# Side-chain replacements in a nanobody against a Streptomyces anti-sigma factor antagonist

Target, an anti-sigma factor antagonist from Streptomyces: MKSFTVTVEQQPGLTLITVAGELDLQTLPAVEDATVVVPLGGKVLHVELSGVPFMDSSGLNLLLRLRRRMRQEAGHLVVSGLQEQPAGLLRLTGTYELLTAADSVGVTSPVGRRSPSRV

Starting binder, a 119-residue nanobody (VHH): QVQLAETGGGLVQPGGARTLSCAASESISSFQAMGWYRQAPGKPRELVAEIFPLGLAWYGDSLKGRFTISRDNAANTVNLQMNNLAPEDTALYYCNAIKLVSGPLREYWGQGTQVTVSS

This is the structural model for those sequences.
Amino acid sequence: MKSFTVTVEQQPGLTLITVAGELDLQTLPAVEDATVVVPLGGKVLHVELSGVPFMDSSGLNLLLRLRRRMRQEAGHLVVSGLQEQPAGLLRLTGTYELLTAADSVGVTSPVGRRSPSRV
Amino acid sequence: QVQLAETGGGLVQPGGARTLSCAASESISSFQAMGWYRQAPGKPRELVAEIFPLGLAWYGDSLKGRFTISRDNAANTVNLQMNNLAPEDTALYYCNAIKLVSGPLREYWGQGTQVTVSS
């Protein structure tokens, strides 16, 4: 078995998950387990991927699920350390800007339409 | 300045089908994500489906494979095909779009369209 590690460091307002090894269907459950009890509500989930040289579509889907979860809880996902192959996957699917740009803080422009409720 | 307009709601019998459409005031190719959310009375808003620029789609867990999101570039709409509708699908359905604007991601919402499934 190739080495795969996930470490979790929690601080007030920040959870850091550091992943090392290949992120695929076989290794993805270890990351999911690490995210099960992430404190939410305006908190940052930081997923650090500098140890990840390869990621497949299941890894991408995990990042998208985490982003949605953080948005639902009024928090933020930060993804860092994307190596060339994982970054290329995000670009190939059109998700790079979505996953790497800073989220707005929920402020709508003055000319914006009615906001149904805060997300 | 982004405006989203939903159509296709209304009354439907159990087991019936509906297609919701979301027209955007800008090209739908300019958004980093578009999607559909719904909110039933007294419940939190939940994701129904999300679609990304190159066609990757993601669905909320509660749909049981009954809904399909798609893009119609010619009509400049994002559509939600809903099949085998049940009373628990009764909700106000909102279109959502996410756009990268001068650095941060901005989120836009339509006014919503009501789908009511008679019990």

The target site combines helical residues, including Leu64, Arg68, Arg71, Leu92, Thr93, Thr95, Glu97 and Leu98, with loop residues at Gly94 and from Ala101 onward. The starting binder meets it with all three complementarity-determining regions (CDRs) and part of the framework. Numbering is sequential along each chain and follows no antibody scheme. All structures and binding outcomes here are computational predictions, not measurements.

## Round 1: Leu56Arg and Leu105Pro

The binder is altered by Leu56Arg in CDR2 and Leu105Pro in CDR3. Its predicted grip on the target is greatly loosened.

Binder Leu56 only grazes target Leu60, Asn61 and Leu64. Binder Leu105 rests against target Leu98 and Ala101 and forms backbone hydrogen bonds with Ala102 and Ser104. The variant cannot be placed reliably. Proline lacks an amide hydrogen and may break that backbone pairing, although the two replacements are not tested separately. Both are discarded.

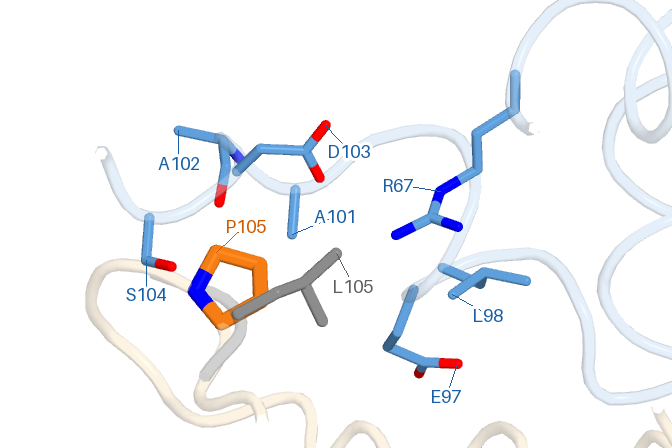
Leu105Pro laid onto the earlier pose, with the old side chain gray, the new one orange, and target residues including Leu98, Ala101, Ala102 and Ser104 blue. Here and below, any dashes link polar atoms that lie close in one sampled model; only those that persist from model to model count as bonds in the text.

## Round 2: Gln32Trp and Trp58Gln

After Gln32Trp in CDR1 and Trp58Gln in CDR2, the binder is expected to show a large loss in affinity relative to the starting design.

Binder Gln32 originally touches target Leu98, and binder Trp58 lies against target Arg65 and Arg68. No dependable pose emerges for the variant. Removing an aromatic face from the arginines, crowding Leu98, or both could be responsible. Neither replacement is kept.

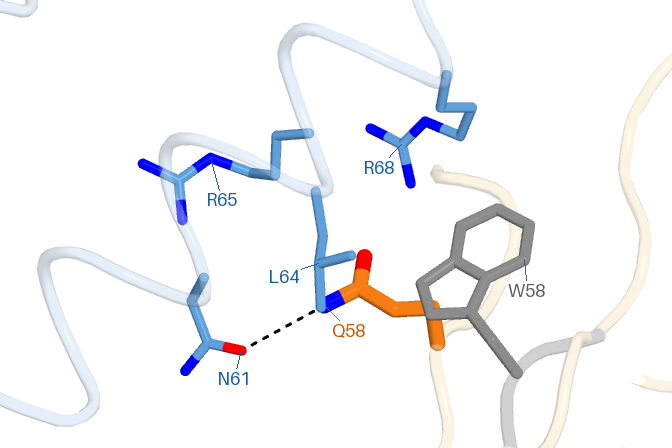
Trp58Gln with target Asn61, Leu64, Arg65 and Arg68.

## Round 3: Leu54Val

With Leu54Val in CDR2, the modelled interface is worse than that of the starting design.

Binder Leu54 spans target Leu92, Thr93 and Gly94, whereas valine reaches only Thr93, and the binder shifts. Valine is shorter and branches close to the backbone, a shape that may fit this turn poorly. Leucine stays.

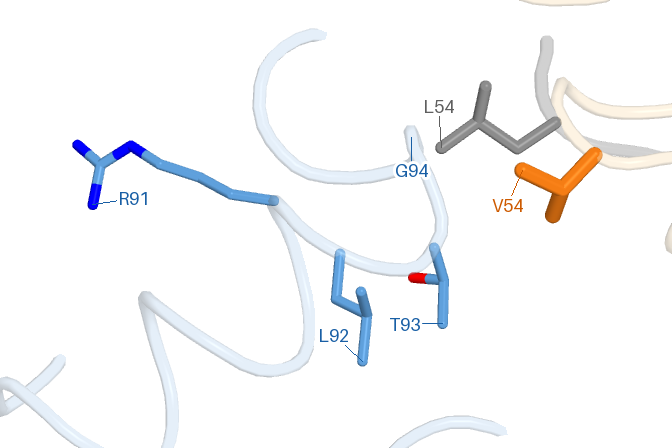
Leu54Val with target Leu92, Thr93 and Gly94.

## Round 4: Gln32Arg

The binder receives Gln32Arg in CDR1, and its predicted grip is loosened.

Position 32 trades contact with target Leu98 for a salt bridge with target Glu97. The pose moves, and binder Leu54 loses touch with target Gly94. The new charge pair apparently does not repay the disturbed packing, and glutamine is retained.

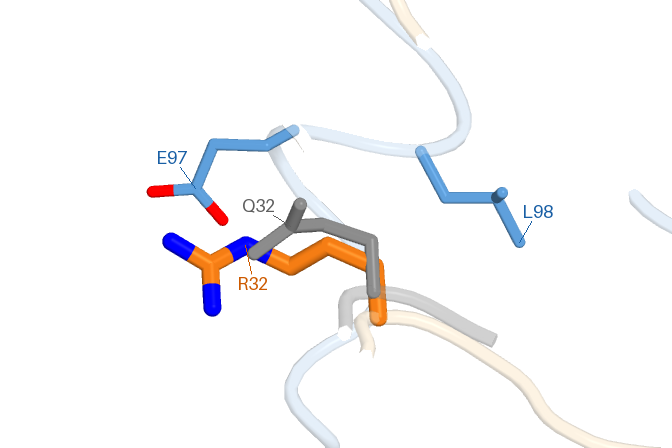
Gln32Arg with target Glu97 and Leu98.

## Round 5: Leu100Phe

After Leu100Phe in CDR3, computed affinity falls far below that of the starting design.

Binder Leu100 sits against target Glu97, but the phenylalanine variant has no trustworthy placement. A larger, rigid ring may not fit the space that leucine occupies. The replacement is dropped.

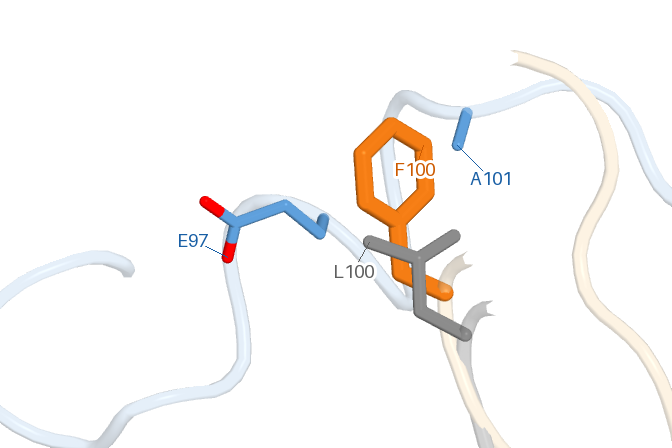
Leu100Phe with target Glu97 and Ala101.

## Round 6: Ala33Gly and Leu100Val

For Ala33Gly in CDR1 with Leu100Val in CDR3, the predicted interface is worse than that of the starting design.

Binder Ala33 touches target Leu98, while glycine makes no lasting contact. Binder Val100 still meets target Glu97, and the pose shifts. Losing the alanine methyl group is a plausible cost, but the shorter valine may also contribute. Neither is carried forward.

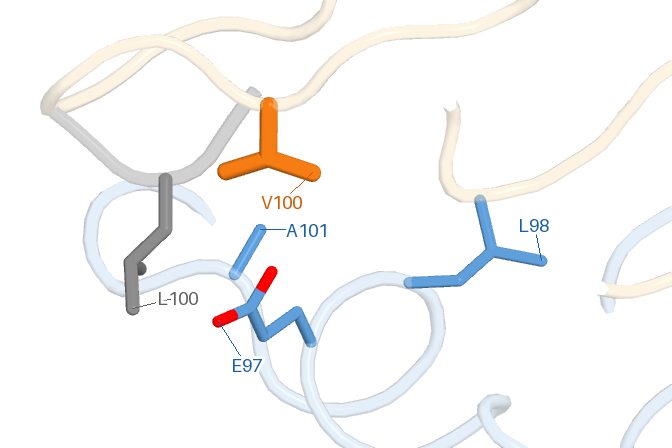
Leu100Val with target Glu97, Leu98 and Ala101.

## Round 7: Leu54Ala

The binder is altered by Leu54Ala, and its modelled grip stays about as it was.

Alanine keeps contact with target Thr93 but gives up Leu92 and Gly94. The binder shifts, bringing its Leu56 against Thr93, which may compensate. Valine loses the same contacts and fares worse, so side-chain size alone does not explain this position. The starting design remains the best design so far.

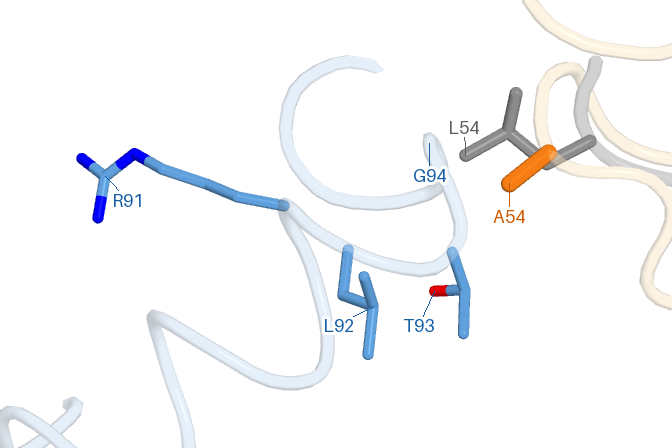
Leu54Ala with target Leu92, Thr93 and Gly94.

## Round 8: Phe52Tyr

After Phe52Tyr in CDR2, the binder is predicted to gain affinity over the starting design.

The ring still lies against target Leu64, Thr95 and Leu98, and tyrosine adds a hydrogen bond to target Arg68. Its hydroxyl appears to suit a largely nonpolar patch with an arginine at the rim, adding a polar contact without sacrificing packing. This variant becomes the best design so far.

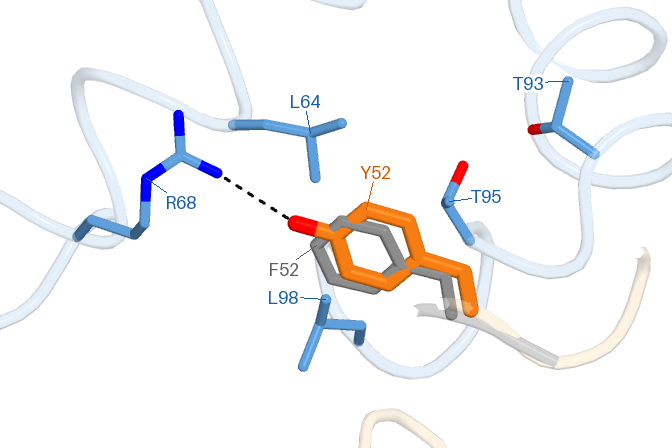
Phe52Tyr with target Leu64, Arg68, Thr95 and Leu98.

## Round 9: Tyr52His

With Tyr52His, the computed interface is far worse than that of the best design so far.

Histidine retains only target Thr95, losing Leu64, Leu98 and the hydrogen bond to Arg68. Binder Pro53 also leaves target Gly94. The smaller, more polar ring probably cannot cover the two target leucines, and Tyr52 is kept.

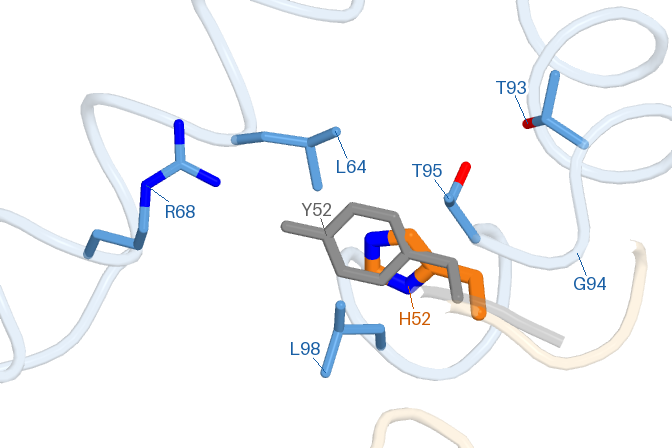
Tyr52His with target Leu64, Arg68, Thr95 and Leu98.

## Round 10: Leu54Gly

The binder takes on Leu54Gly, leaving its predicted grip essentially unchanged.

In the Tyr52 design, binder Leu54 contacts target Thr93 and Gly94. Glycine instead makes a main-chain hydrogen bond with the Thr93 backbone. Its flexibility may permit a bond that offsets the missing side chain. The best design so far keeps Leu54.

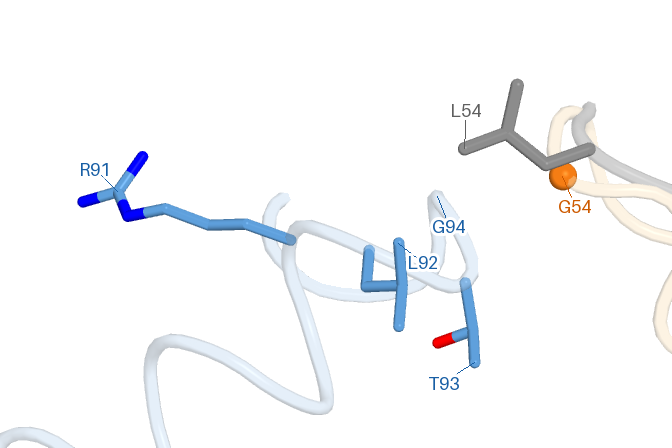
Leu54Gly with target Leu92, Thr93 and Gly94.

## Round 11: Glu50Tyr

After Glu50Tyr in CDR2, the binder is expected to lose much of the affinity of the best design so far.

Binder Glu50 forms a salt bridge with target Arg68, and the variant yields no credible pose. Tyrosine both removes the charge and adds a bulky ring, and either change could disrupt the contacts around Arg68. Glu50 stays.

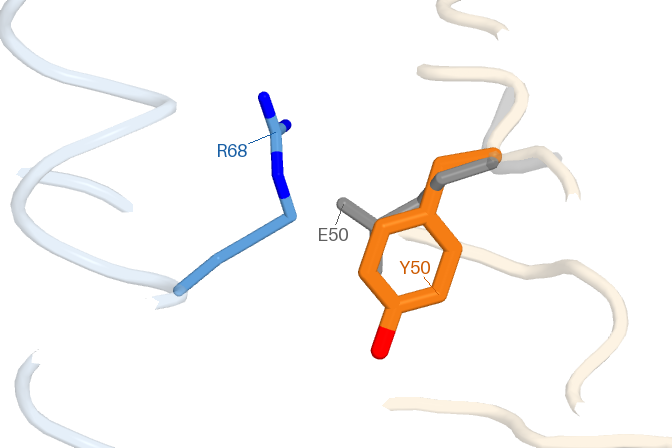
Glu50Tyr laid onto the earlier pose, with target Arg68.

## Round 12: Glu107Ile

For Glu107Ile in CDR3, the modelled interface is much worse than that of the best design so far.

The salt bridge from binder Glu107 to target Arg71 gives way to nonpolar contact with target Val107. That packing seems a poor substitute for the charge pair, and the replacement is discarded.

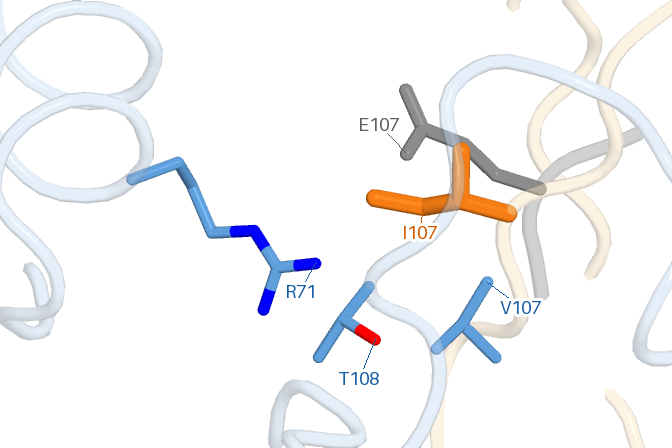
Binder Glu107Ile with target Arg71, Val107 and Thr108.

## Round 13: Glu107Asp

The binder is altered by Glu107Asp. Its predicted grip is thereby tightened.

Aspartate preserves the salt bridge with target Arg71 and also touches target Val107, suggesting that a shorter acid fits more snugly. Elsewhere, binder Glu50 loses its bridge to target Arg68, so that pair appears dispensable in this setting. Asp107 joins Tyr52 in the best design so far.

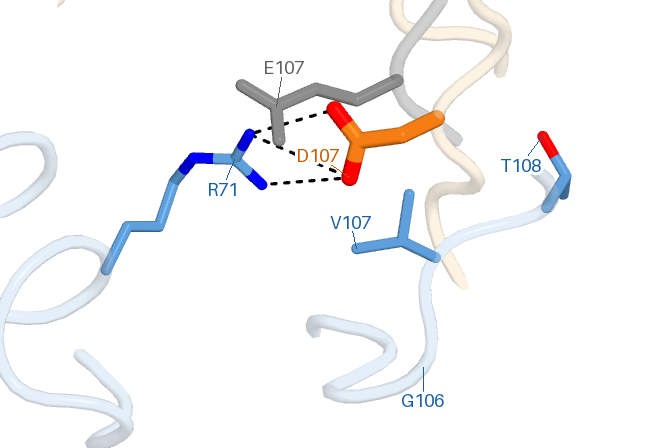
Binder Glu107Asp with target Arg71, Val107 and Thr108.

## Round 14: Leu54Asp and Asp107Thr

After Leu54Asp and Asp107Thr, predicted affinity drops steeply relative to the best design so far.

Beforehand, binder Leu54 meets target Thr93 and Gly94, and binder Asp107 engages target Arg71 and Val107. The variant's placement is too uncertain to assign contacts. A penalty for losing the acid at 107 would agree with round 12, but the new charge at 54 may also be costly. Both replacements are dropped.

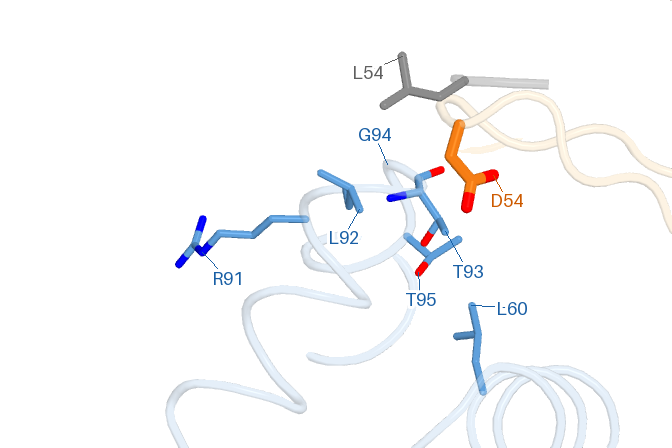
Leu54Asp laid onto the earlier pose, with target Leu92, Thr93 and Gly94.

## Round 15: Leu54Pro

With Leu54Pro, the computed interface is far poorer than that of the best design so far.

Proline touches target Thr93 but not Gly94, and the binder moves. Because alanine and glycine are tolerated here, lost bulk is an unlikely explanation. A second proline directly after binder Pro53 may instead constrain CDR2 unfavorably. Leucine is retained.

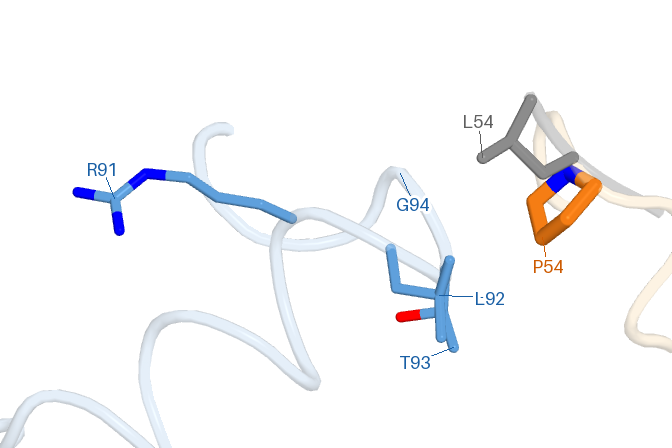
Leu54Pro with target Leu92, Thr93 and Gly94.

## Round 16: Leu54Phe and Pro104Ile

The binder receives Leu54Phe in CDR2 and Pro104Ile in CDR3, and its modelled grip is tightened.

Binder Phe54 keeps target Thr93 and Gly94 and extends to Leu92. Binder Pro104 only brushes target Ala102 and Ser104, whereas isoleucine settles against Ser104. Both replacements add packing, so the gain cannot be assigned to either alone. Both enter the best design so far.

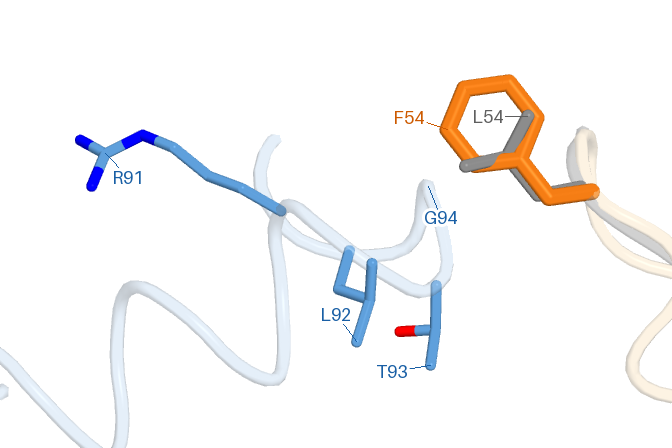
Leu54Phe with target Leu92, Thr93 and Gly94.

## Round 17: Asp107Arg

After Asp107Arg, the binder is predicted to show a large loss in affinity relative to the best design so far.

Binder Asp107 pairs with target Arg71, while the arginine variant finds no reliable pose. Reversing the charge probably turns attraction into repulsion, and the longer side chain may add crowding. Asp107 is kept.

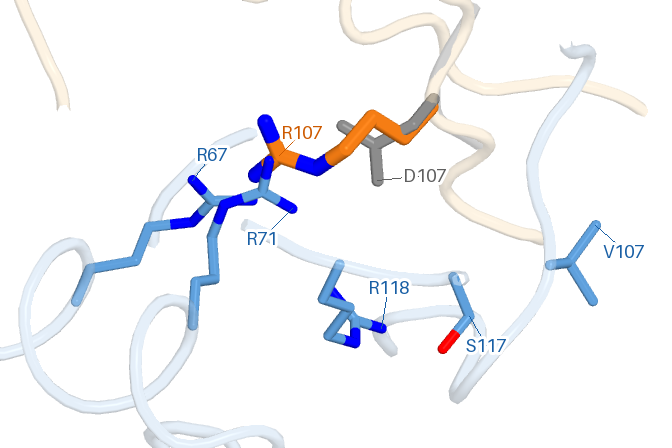
Binder Asp107Arg laid onto the earlier pose, with target Arg67, Arg71, Val107 and Arg118.

## The final design

The best design overall comes from round 16: QVQLAETGGGLVQPGGARTLSCAASESISSFQAMGWYRQAPGKPRELVAEIYPFGLAWYGDSLKGRFTISRDNAANTVNLQMNNLAPEDTALYYCNAIKLVSGILRDYWGQGTQVTVSS

It carries Phe52Tyr, Leu54Phe, Pro104Ile and Glu107Asp. Its predicted binding is far better than that of the starting design, and its interface is modelled with confidence. In the framework, binder Trp109 contacts target Thr108, and binder Arg45 lies near target Arg113, a possible repulsion that remains untested.

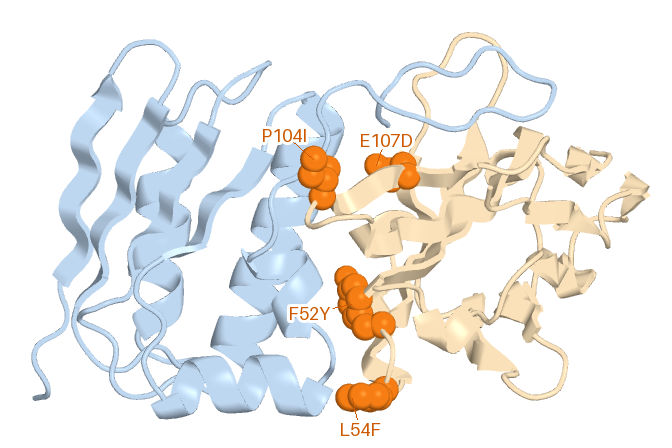
The final complex, with the target pale blue, the binder pale orange, and side chains that differ from the start as orange spheres.

## What this target wants from a binder

The predictions favor close packing around target Leu98, supplied by binder Gln32, Ala33, Tyr52, Ile98 and Leu105. Position 52 does best with tyrosine, which covers the nonpolar patch and hydrogen-bonds to target Arg68, itself contacted by binder Leu47 and Trp58. Position 107 calls for an acid facing target Arg71, with aspartate preferred to glutamate. Backbone pairing between binder Leu105 and target Ala102 and Ser104 is present in both the starting and final designs and appears worth preserving.

Binder position 54 is more permissive: leucine, alanine and glycine fare similarly, and phenylalanine is favored in combination with binder Ile104.

The predictions disfavor valine or proline at binder position 54, histidine at 52, tyrosine at 50, arginine at 32, phenylalanine at 100, and removal or reversal of the charge at 107. Replacing binder Ala33, Trp58 or Leu105 also looks risky, although that evidence comes only from paired replacements.